Target, a LexA family protein from Bacillaceae: MGYEIVGPETVSGREVFGLLVKEDSMVGDGIYNGDTVIVVKQREISSSDIAVVAINEDEATLKRVKCEGEICMLMPSNPSLQPSLVPIKDVFIIGKVIQSRRYFE

Starting antibody Fv: VH: QVQLVQSGAEVKKPGASVKVSCKASGYSDNIYRMHWVRQAPGQGLEWMGTISVQGGATNYAQKFQGRVSMTRDTSTSTVYMELSSLRYEDTAVYYCARREYELDYLTLILRPAEKDYWGQGTLVTVSS VL: QSVLTQPASVSGSPGQSITISCTGTSSDVGDGKYLSWYQQHPGKAPKLMIYELNKRASGVSSRFSGSKSGNTASLTISGLQAEDEADYYCFSRLKGSNYVFGGGTKLTVL

A model of the two together, with the target as the first chain:
């Protein structure tokens, strides 16, 4: 069992998709395991956005991302987790989280 | 679909520089890296480096460190490769290649797309 | 010289199967996640045939397959045809995010 995509949609001319969260990196922002996040597929991200990000061809995760020079800081929102520093050449920004949804059924 | 069109053939003298352009047309919002690859006459393919979509970050083969510069112009969807201090052995066809990536929604692993895109090649001849 | 070693040439007759090898270290080939195969006919740009060790690229015939054993990746072409005569290159991302092509293999169909 992994992340699921609900299916591609268009919101105001932007392609979005849903991902089932299977991690706890953004619990400080109220995003928990089992929630669905709605993601705009885009590469442009600000340091305040919650991004879907991958380091190389690997598993994607939710983080805030700030890049200066040739280094990016990937910042979780979880007191149990630490930021990581990653060379910018290895970072792929997949999209920007714009919603989270939680279902109780 | 994406198409890559490269600048025309060039003839240069030893010690000069050459700048080859690679313009993308068509639409794709996929994440990608642009590779530069060269092939001397009768020889194999040689990887020179990449320029990534994230801030234009570059990664060069050690052999070309100090002589190669890769840049991009996002307003024209064009990437450039400049090779300086040219030698006779730099005579080659130079290719740009775009490797795209897709998120596998079942595994959430970012994976290479099943198709890539190559420019038509640019012959650079270094002769006196 | 390339860190990915391929034979300089291989040959086969129409209808036969042939295998082209690509050998590196465990860090060069690994589990094959980053290993691709390219076909190149004279005067043309390379064409992606196999990616992620054993996945066929878009539009590639099922006669082409990829595999590995230890640090040797293999491209197998079954039912060899005249149009398969070309140069073949393995291509991989190495540790540290550098890339390398193998030295290339000329396939001759006799």
């Amino acid at each position: 069992m992994g992340y699921e995509i609900v299916g591609p949609e268009t919101v105001s001319g932007r392609e979005v998709f849903g991902l089932l969260v299977k991690e706890d990196s953004m619990v400080g922002d109220g995003i928990y395991n089992g929630d669905t996040v709605i993601v705009v597929k885009q590469r442009e991200i600000s340091s305040s956005d919650i991004a879907v990000v991958a380091i190389n061809e690997d598993e994607a995760t939710l983080k805030r991302v700030k890049c200066e020079g040739e280094i990016c800081m990937l910042m979780p929102s979880n007191p149990s987790l630490q930021p990581s520093l990653v060379p910018i050449k290895d970072v792929f920004i997949i999209g920007k989280v714009i919603q989270s949804r939680r279902y109780f059924e | 679909q994406v198409q890559l069109v490269q600048s025309g053939a060039e003839v240069k003298k030893p010690g000069a520089s050459v700048k080859v352009s690679c313009k993308a047309s068509g639409y794709s919002d996929n994440i990608y890296r642009m590779h530069w690859v060269r092939q001397a006459p009768g020889q194999g393919l040689e990887w020179m480096g990449t320029i990534s979509v994230q801030g234009g970050a570059t990664n060069y083969a050690q052999k070309f460190q100090g002589r190669v510069s890769m840049t991009r112009d996002t307003s024209t969807s064009t990437v450039y490769m400049e090779l300086s201090s040219l030698r006779y052995e730099d005579t080659a066809v130079y290719y740009c290649a775009r490797r795209e990536y897709e998120l596998d929604y079942l595994t959430l692993i970012l994976r290479p797309a099943e198709k890539d895109y190559w420019g038509q090649g640019t012959l650079v001849t270094v002769s006196s | 010289q390339s860190v990915l070693t391929q034979p300089a040439s291989v040959s086969g007759s129409p209808g036969q199967s042939i295998t082209i090898s690509c050998t590196g270290t465990s860090s060069d080939v690994g589990d094959g996640k980053y290993l691709s195969w390219y076909q190149q006919h004279p005067g043309k740009a390379p064409k992606l045939m196999i990616y992620e060790l054993n996945k066929r690229a878009s539009g590639v015939s099922s006669r082409f397959s990829g595999s590995k054993s230890g640090n040797t990746a293999s491209l197998t072409i079954s039912g060899l045809q005249a149009e398969d005569e070309a140069d073949y290159y393995c291509f991989s991302r190495l540790k540290g995010s550098n890339y390398v092509f193998g030295g290339g293999t000329k396939l001759t169909v006799l």

The site centres on the target's hydrophobic strand residues F17, L19, F92 and I94. Around them lie an acidic loop (N56 to A60), the basic K41 and R43, and a short helix (I88 to D90). Residues are numbered sequentially along each chain, and those labelled heavy-chain or light-chain belong to the antibody. All structures and binding effects here are computed, not measured, and may be mistaken.

## Heavy-chain D29S and I109L

Heavy-chain D29, in CDR-H1, forms a salt bridge with target K41 but lies near the like-charged E15. Heavy-chain I109, in CDR-H3, rests against target D58 and E59. Is the predicted effect of D29S with I109L enhancing, neutral or detrimental?

Result: Strongly detrimental. The mutant finds no reliable binding pose. Serine gives up the salt bridge and leucine changes the side chain's shape, but this pair cannot separate the two effects.

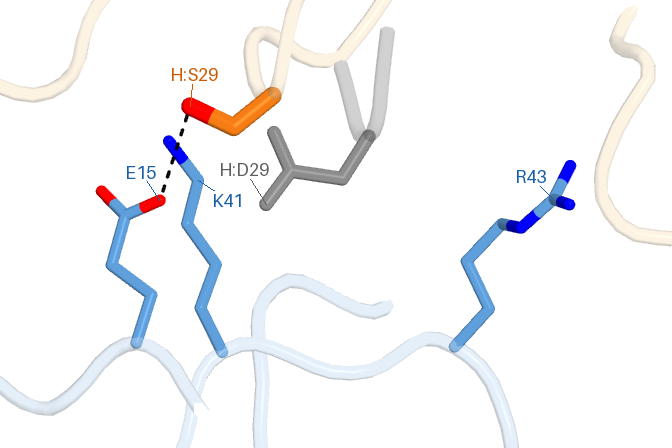
Heavy-chain D29S beside target E15, K41 and R43, with the old side chain gray, the new one orange and target residues blue. Each close-up shows one of several predicted models, with close polar atoms joined by dashes; only those that persist from model to model count as bonds in the text.

## Heavy-chain Y101L

Heavy-chain Y101, in CDR-H3, hydrogen-bonds to target E57 and lies against both E57 and F92. Should Y101L be considered a predicted gain-of-binding mutant?

Result: No, it is predicted to lose heavily. No convincing complex emerges. Tyrosine probably suits this boundary by offering a ring to F92 and a hydroxyl to E57, and leucine has neither.

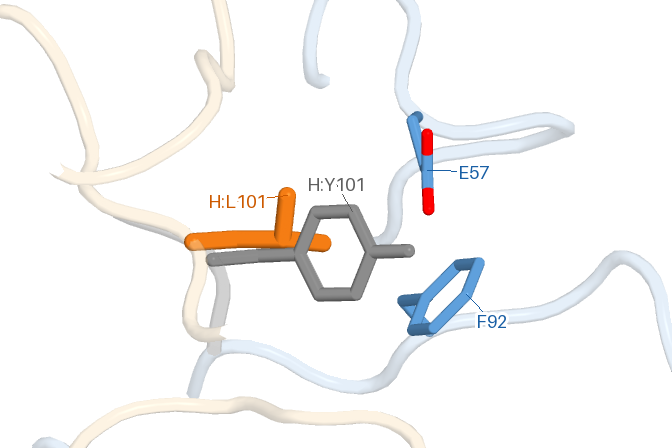
Heavy-chain Y101L with target E57 and F92.

## Heavy-chain I109L

Here the isoleucine against target D58 and E59 is replaced on its own. With I109L as the only difference from the working design, would predicted binding remain the same?

Result: No, it would fall sharply. The pose is again uncertain, so this replacement could account for the first mutant's loss. Isoleucine's branch next to the backbone may help shape CDR-H3, though the contacts do not show this.

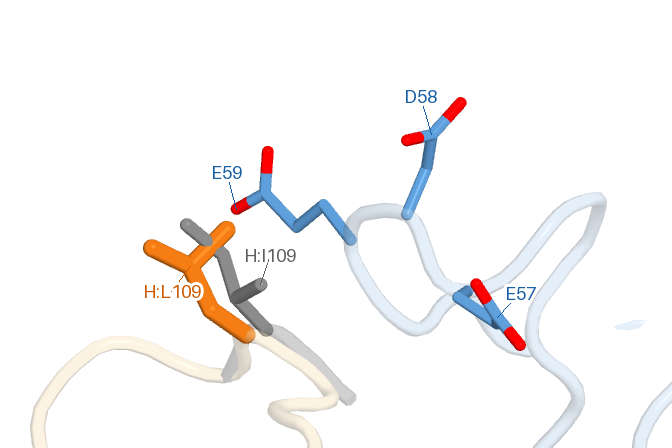
Heavy-chain I109L with target E57, D58 and E59.

## Heavy-chain L110N

Heavy-chain L110, in CDR-H3, nestles among target A54, F92 and I94, while its backbone hydrogen-bonds to that of D58. Which way does predicted affinity move with L110N?

Result: Far downward. No dependable pose remains. Burying a polar amide among these hydrophobic side chains is likely to be costly.

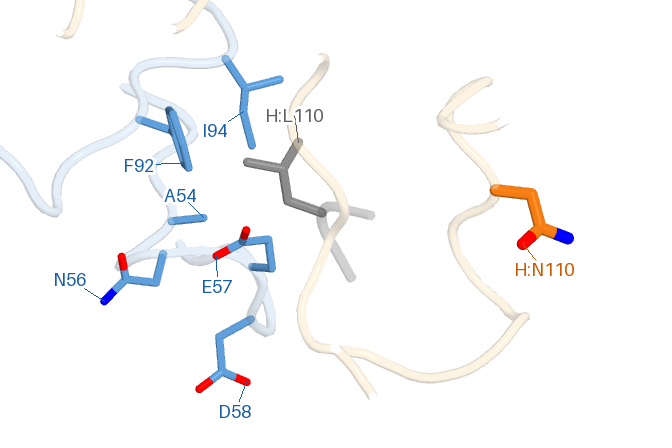
Heavy-chain L110N, overlaid on the earlier design's pose, with target A54, D58, F92 and I94.

## Light-chain G96W

Light-chain G96, in CDR-L3, only grazes target K89. Put plainly, does G96W help or harm predicted binding?

Result: It harms it badly. The antibody has no well-defined placement. The loop may need glycine's backbone freedom, or simply lack room for tryptophan.

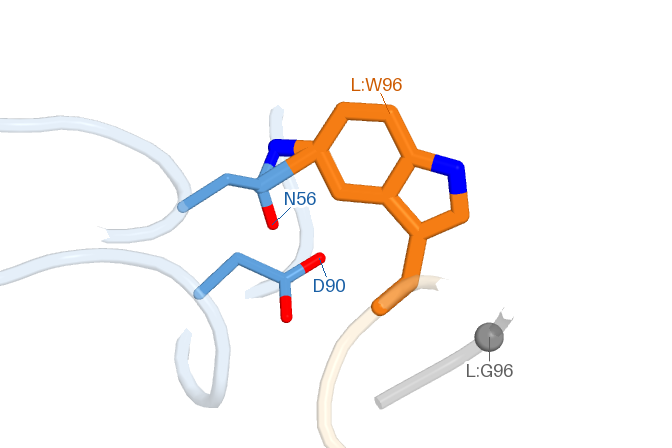
Light-chain G96W near target N56 and D90.

## Light-chain R93N

Light-chain R93, in CDR-L3, lies along target N56, hydrogen-bonds to it and forms a salt bridge with E57. Would you class the predicted effect of R93N as enhancing, neutral or detrimental?

Result: Detrimental, by a wide margin. The binding pose becomes doubtful. Asparagine is short and uncharged, so it presumably cannot stand in for arginine opposite E57.

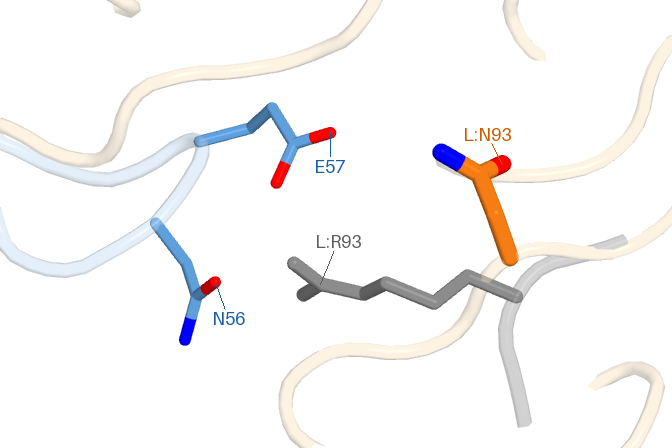
Light-chain R93N, overlaid on the earlier design's pose, with target N56 and E57.

## Heavy-chain I31F and L108G

Heavy-chain I31, in CDR-H1, touches target F92 and I94. Heavy-chain L108, in CDR-H3, contacts target L19 and makes a backbone-to-backbone hydrogen bond with A60. Is I31F with L108G expected to gain binding?

Result: No, a large loss is expected. No trustworthy pose is found. Phenylalanine may crowd the hydrophobic patch, while glycine drops the side chain that meets L19 and may loosen the loop. Either could be responsible.

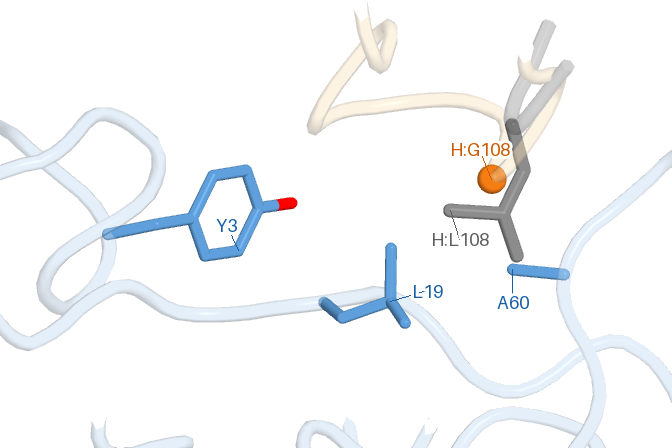
Heavy-chain L108G with target Y3, L19 and A60.

## Heavy-chain D29K and light-chain Y99S

This mutant reverses the charge of heavy-chain D29, between target K41 and E15. It also shrinks light-chain Y99, which brushes target E57 from CDR-L3. With only D29K and Y99S changed, would predicted binding remain the same?

Result: Yes, roughly. Heavy-chain K29 makes a backbone hydrogen bond to target R43, and light-chain S99 has no lasting contact. The K41 salt bridge appears dispensable, perhaps because the repulsion from E15 goes with it. The working design is unchanged.

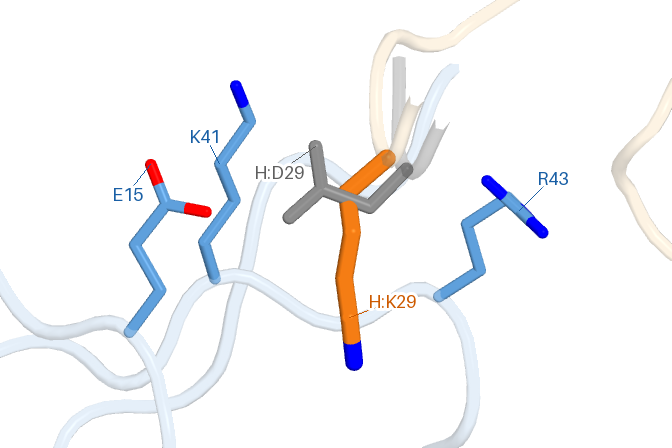
Heavy-chain D29K with target E15, K41 and R43.

## Light-chain R93Y

The arginine that engages target N56 and E57 now becomes aromatic. In which direction does R93Y move predicted affinity?

Result: Steeply downward. Once more the pose is unresolved. Both tyrosine and asparagine can hydrogen-bond, which suggests that arginine's charge and flexible reach are what matter.

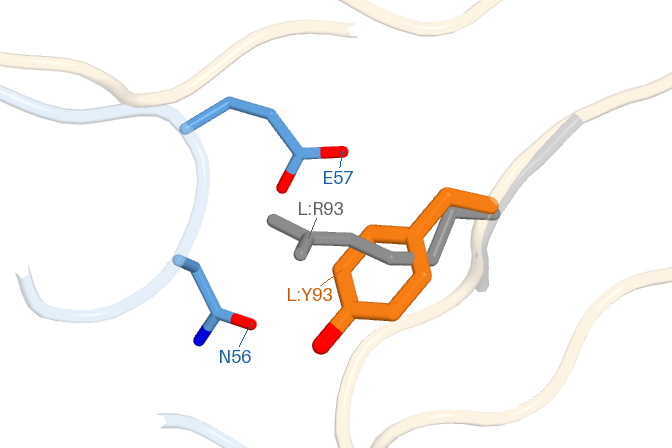
Light-chain R93Y, overlaid on the earlier design's pose, with target N56 and E57.

## Heavy-chain L108R

Heavy-chain L108, which touches target L19 and pairs with the A60 backbone, is now replaced alone. Is L108R predicted to help or harm binding?

Result: It helps greatly. Arginine keeps both interactions, reaches target K22 and E59, and forms a salt bridge with E59, although heavy-chain D29 loses its packing against K41. The long stem probably does leucine's job while the charged tip complements the acidic loop. L108R enters the working design.

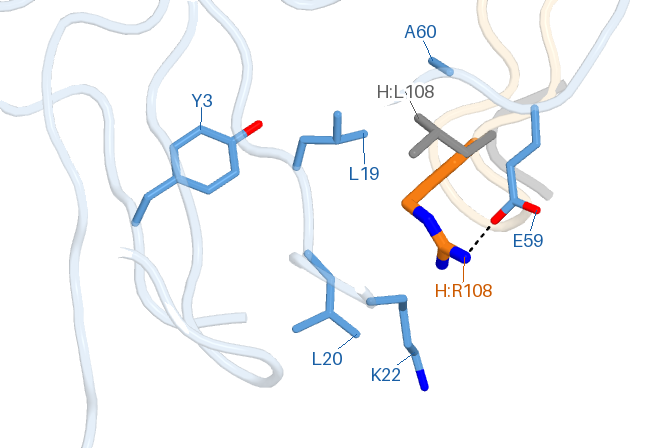
Heavy-chain L108R with target L19, K22, E59 and A60.

## Heavy-chain Y105L

Heavy-chain Y105, in CDR-H3, leans on target F17. Is Y105L enhancing, neutral or detrimental for predicted affinity?

Result: Enhancing. Leucine keeps the F17 contact, and heavy-chain I109 gains packing against target D58. A smaller hydrophobic side chain may let the loop settle better. Y105L is carried forward alongside L108R.

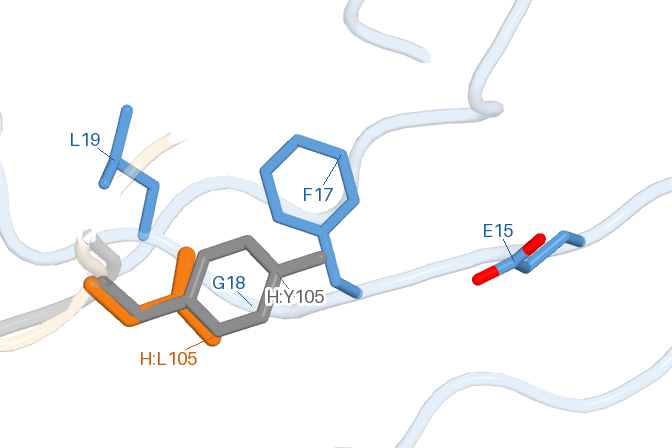
Heavy-chain Y105L with target E15, F17, G18 and L19.

## Light-chain G32L

Light-chain G32, in CDR-L1, has no persistent contact with the target. Does G32L count as a predicted gain of binding?

Result: No, it is about neutral. Leucine finds no steady partner either. Light-chain K33 loses its contacts with target E57, and heavy-chain N30 its hydrogen bond to K41, apparently at little cost. The replacement is not kept.

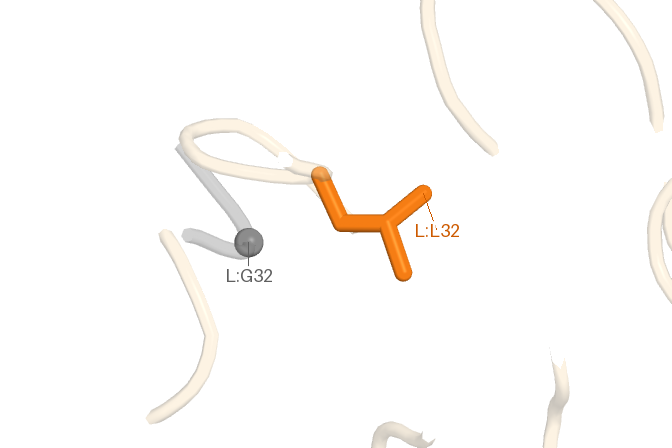
Light-chain G32L, with no target residue close enough to draw.

## Heavy-chain I31P and S52Q

Heavy-chain I31 sits against target F92 and I94, while heavy-chain S52, in CDR-H2, just skims F92. If I31P and S52Q were the only changes, would predicted binding hold steady?

Result: Yes, more or less. Proline keeps F92 but loses I94, and glutamine meets F92 and hydrogen-bonds to the target's V91 backbone. Heavy-chain S28 and Y32 gain contacts with target R43, but heavy-chain R98 brings a like charge near it. Gains and losses may cancel, and the pair is not adopted.

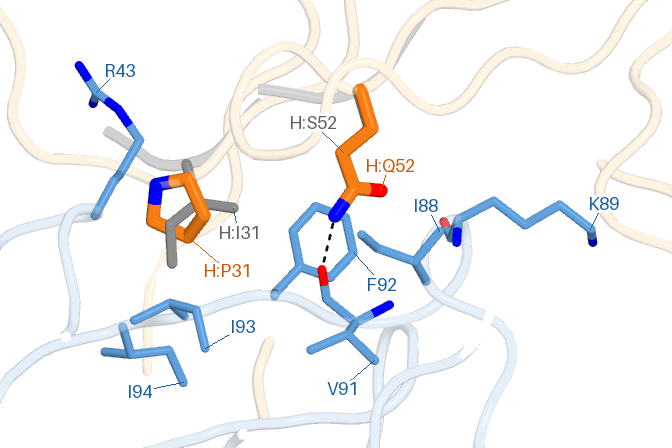
Heavy-chain I31P and S52Q with target R43, V91, F92 and I94.

## Heavy-chain L110Y

The leucine among target A54, F92 and I94 now takes a larger side chain. Where does predicted affinity go with L110Y?

Result: Down, a long way. Tyrosine retains only I94, losing A54, F92 and the backbone bond to D58. Heavy-chain R33 lets go of target N56 and F92, and new contacts from heavy-chain Q54 and light-chain R93 do not compensate. Together with L110N, this suggests a pocket selective for both size and hydrophobicity.

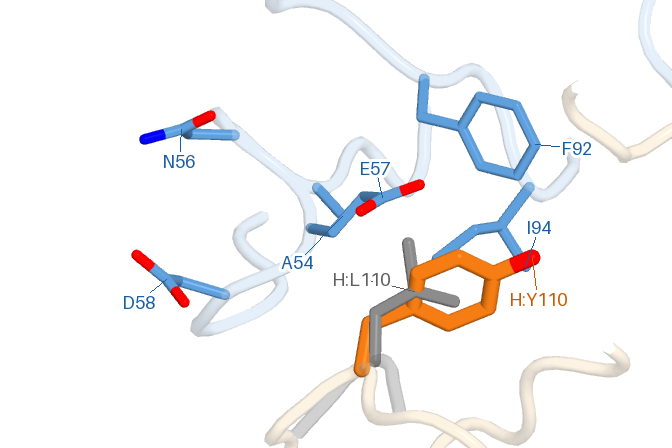
Heavy-chain L110Y with target A54, D58, F92 and I94.

## Heavy-chain I31P and V53S

Heavy-chain I31 still contacts target F92 and I94, and heavy-chain V53, in CDR-H2, presses against target R43. Simply put, does I31P with V53S help or harm predicted binding?

Result: It helps. Proline again keeps only F92, and serine lightly touches R43 and F92. Heavy-chain Q54 gains contact with target V91, and heavy-chain S28 a backbone hydrogen bond to R43, though heavy-chain R98 again nears that arginine. A smaller residue at 53 may let CDR-H2 settle closer, but neither replacement is tested alone. Both join the working design.

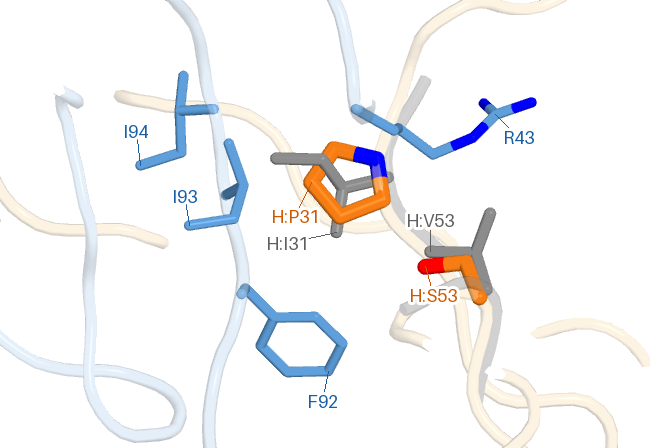
Heavy-chain I31P and V53S with target R43, F92, I93 and I94.

## What this target wants

The best design carries heavy-chain I31P, V53S, Y105L and L108R. It has a confidently modelled interface and is predicted to bind far better than the start.

Final sequence: VH: QVQLVQSGAEVKKPGASVKVSCKASGYSDNPYRMHWVRQAPGQGLEWMGTISSQGGATNYAQKFQGRVSMTRDTSTSTVYMELSSLRYEDTAVYYCARREYELDLLTRILRPAEKDYWGQGTLVTVSS VL: QSVLTQPASVSGSPGQSITISCTGTSSDVGDGKYLSWYQQHPGKAPKLMIYELNKRASGVSSRFSGSKSGNTASLTISGLQAEDEADYYCFSRLKGSNYVFGGGTKLTVL

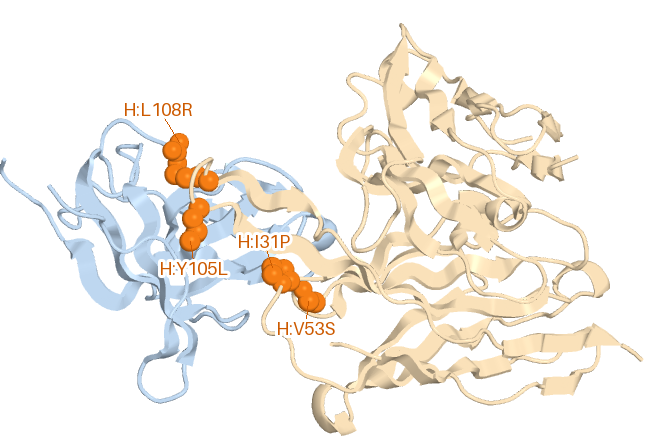
The final complex, target pale blue and binder pale orange, with side chains that differ from the start as orange spheres.

The predictions favor hydrophobic side chains of the right size over the target's strands: heavy-chain L110 among A54, F92 and I94, and heavy-chain L105 at F17. Heavy-chain L103 also covers F17, L19 and I94, though it is never varied. Heavy-chain P31 and S53 are favored as a pair.

At the target's acidic loop, they favor long, positive side chains, with light-chain R93 opposite E57 and heavy-chain R108 opposite E59. Heavy-chain Y101 spans E57 and F92, while the backbone at heavy-chain 108 and 110 bonds to target A60 and D58.

They argue against polar or bulky residues at heavy-chain 110, leucine at heavy-chain 101 or 109, uncharged replacements for light-chain R93, and tryptophan at light-chain 96. Heavy-chain 29 and light-chain 32 and 99 look more tolerant, but the replacements tried there bring no predicted gain.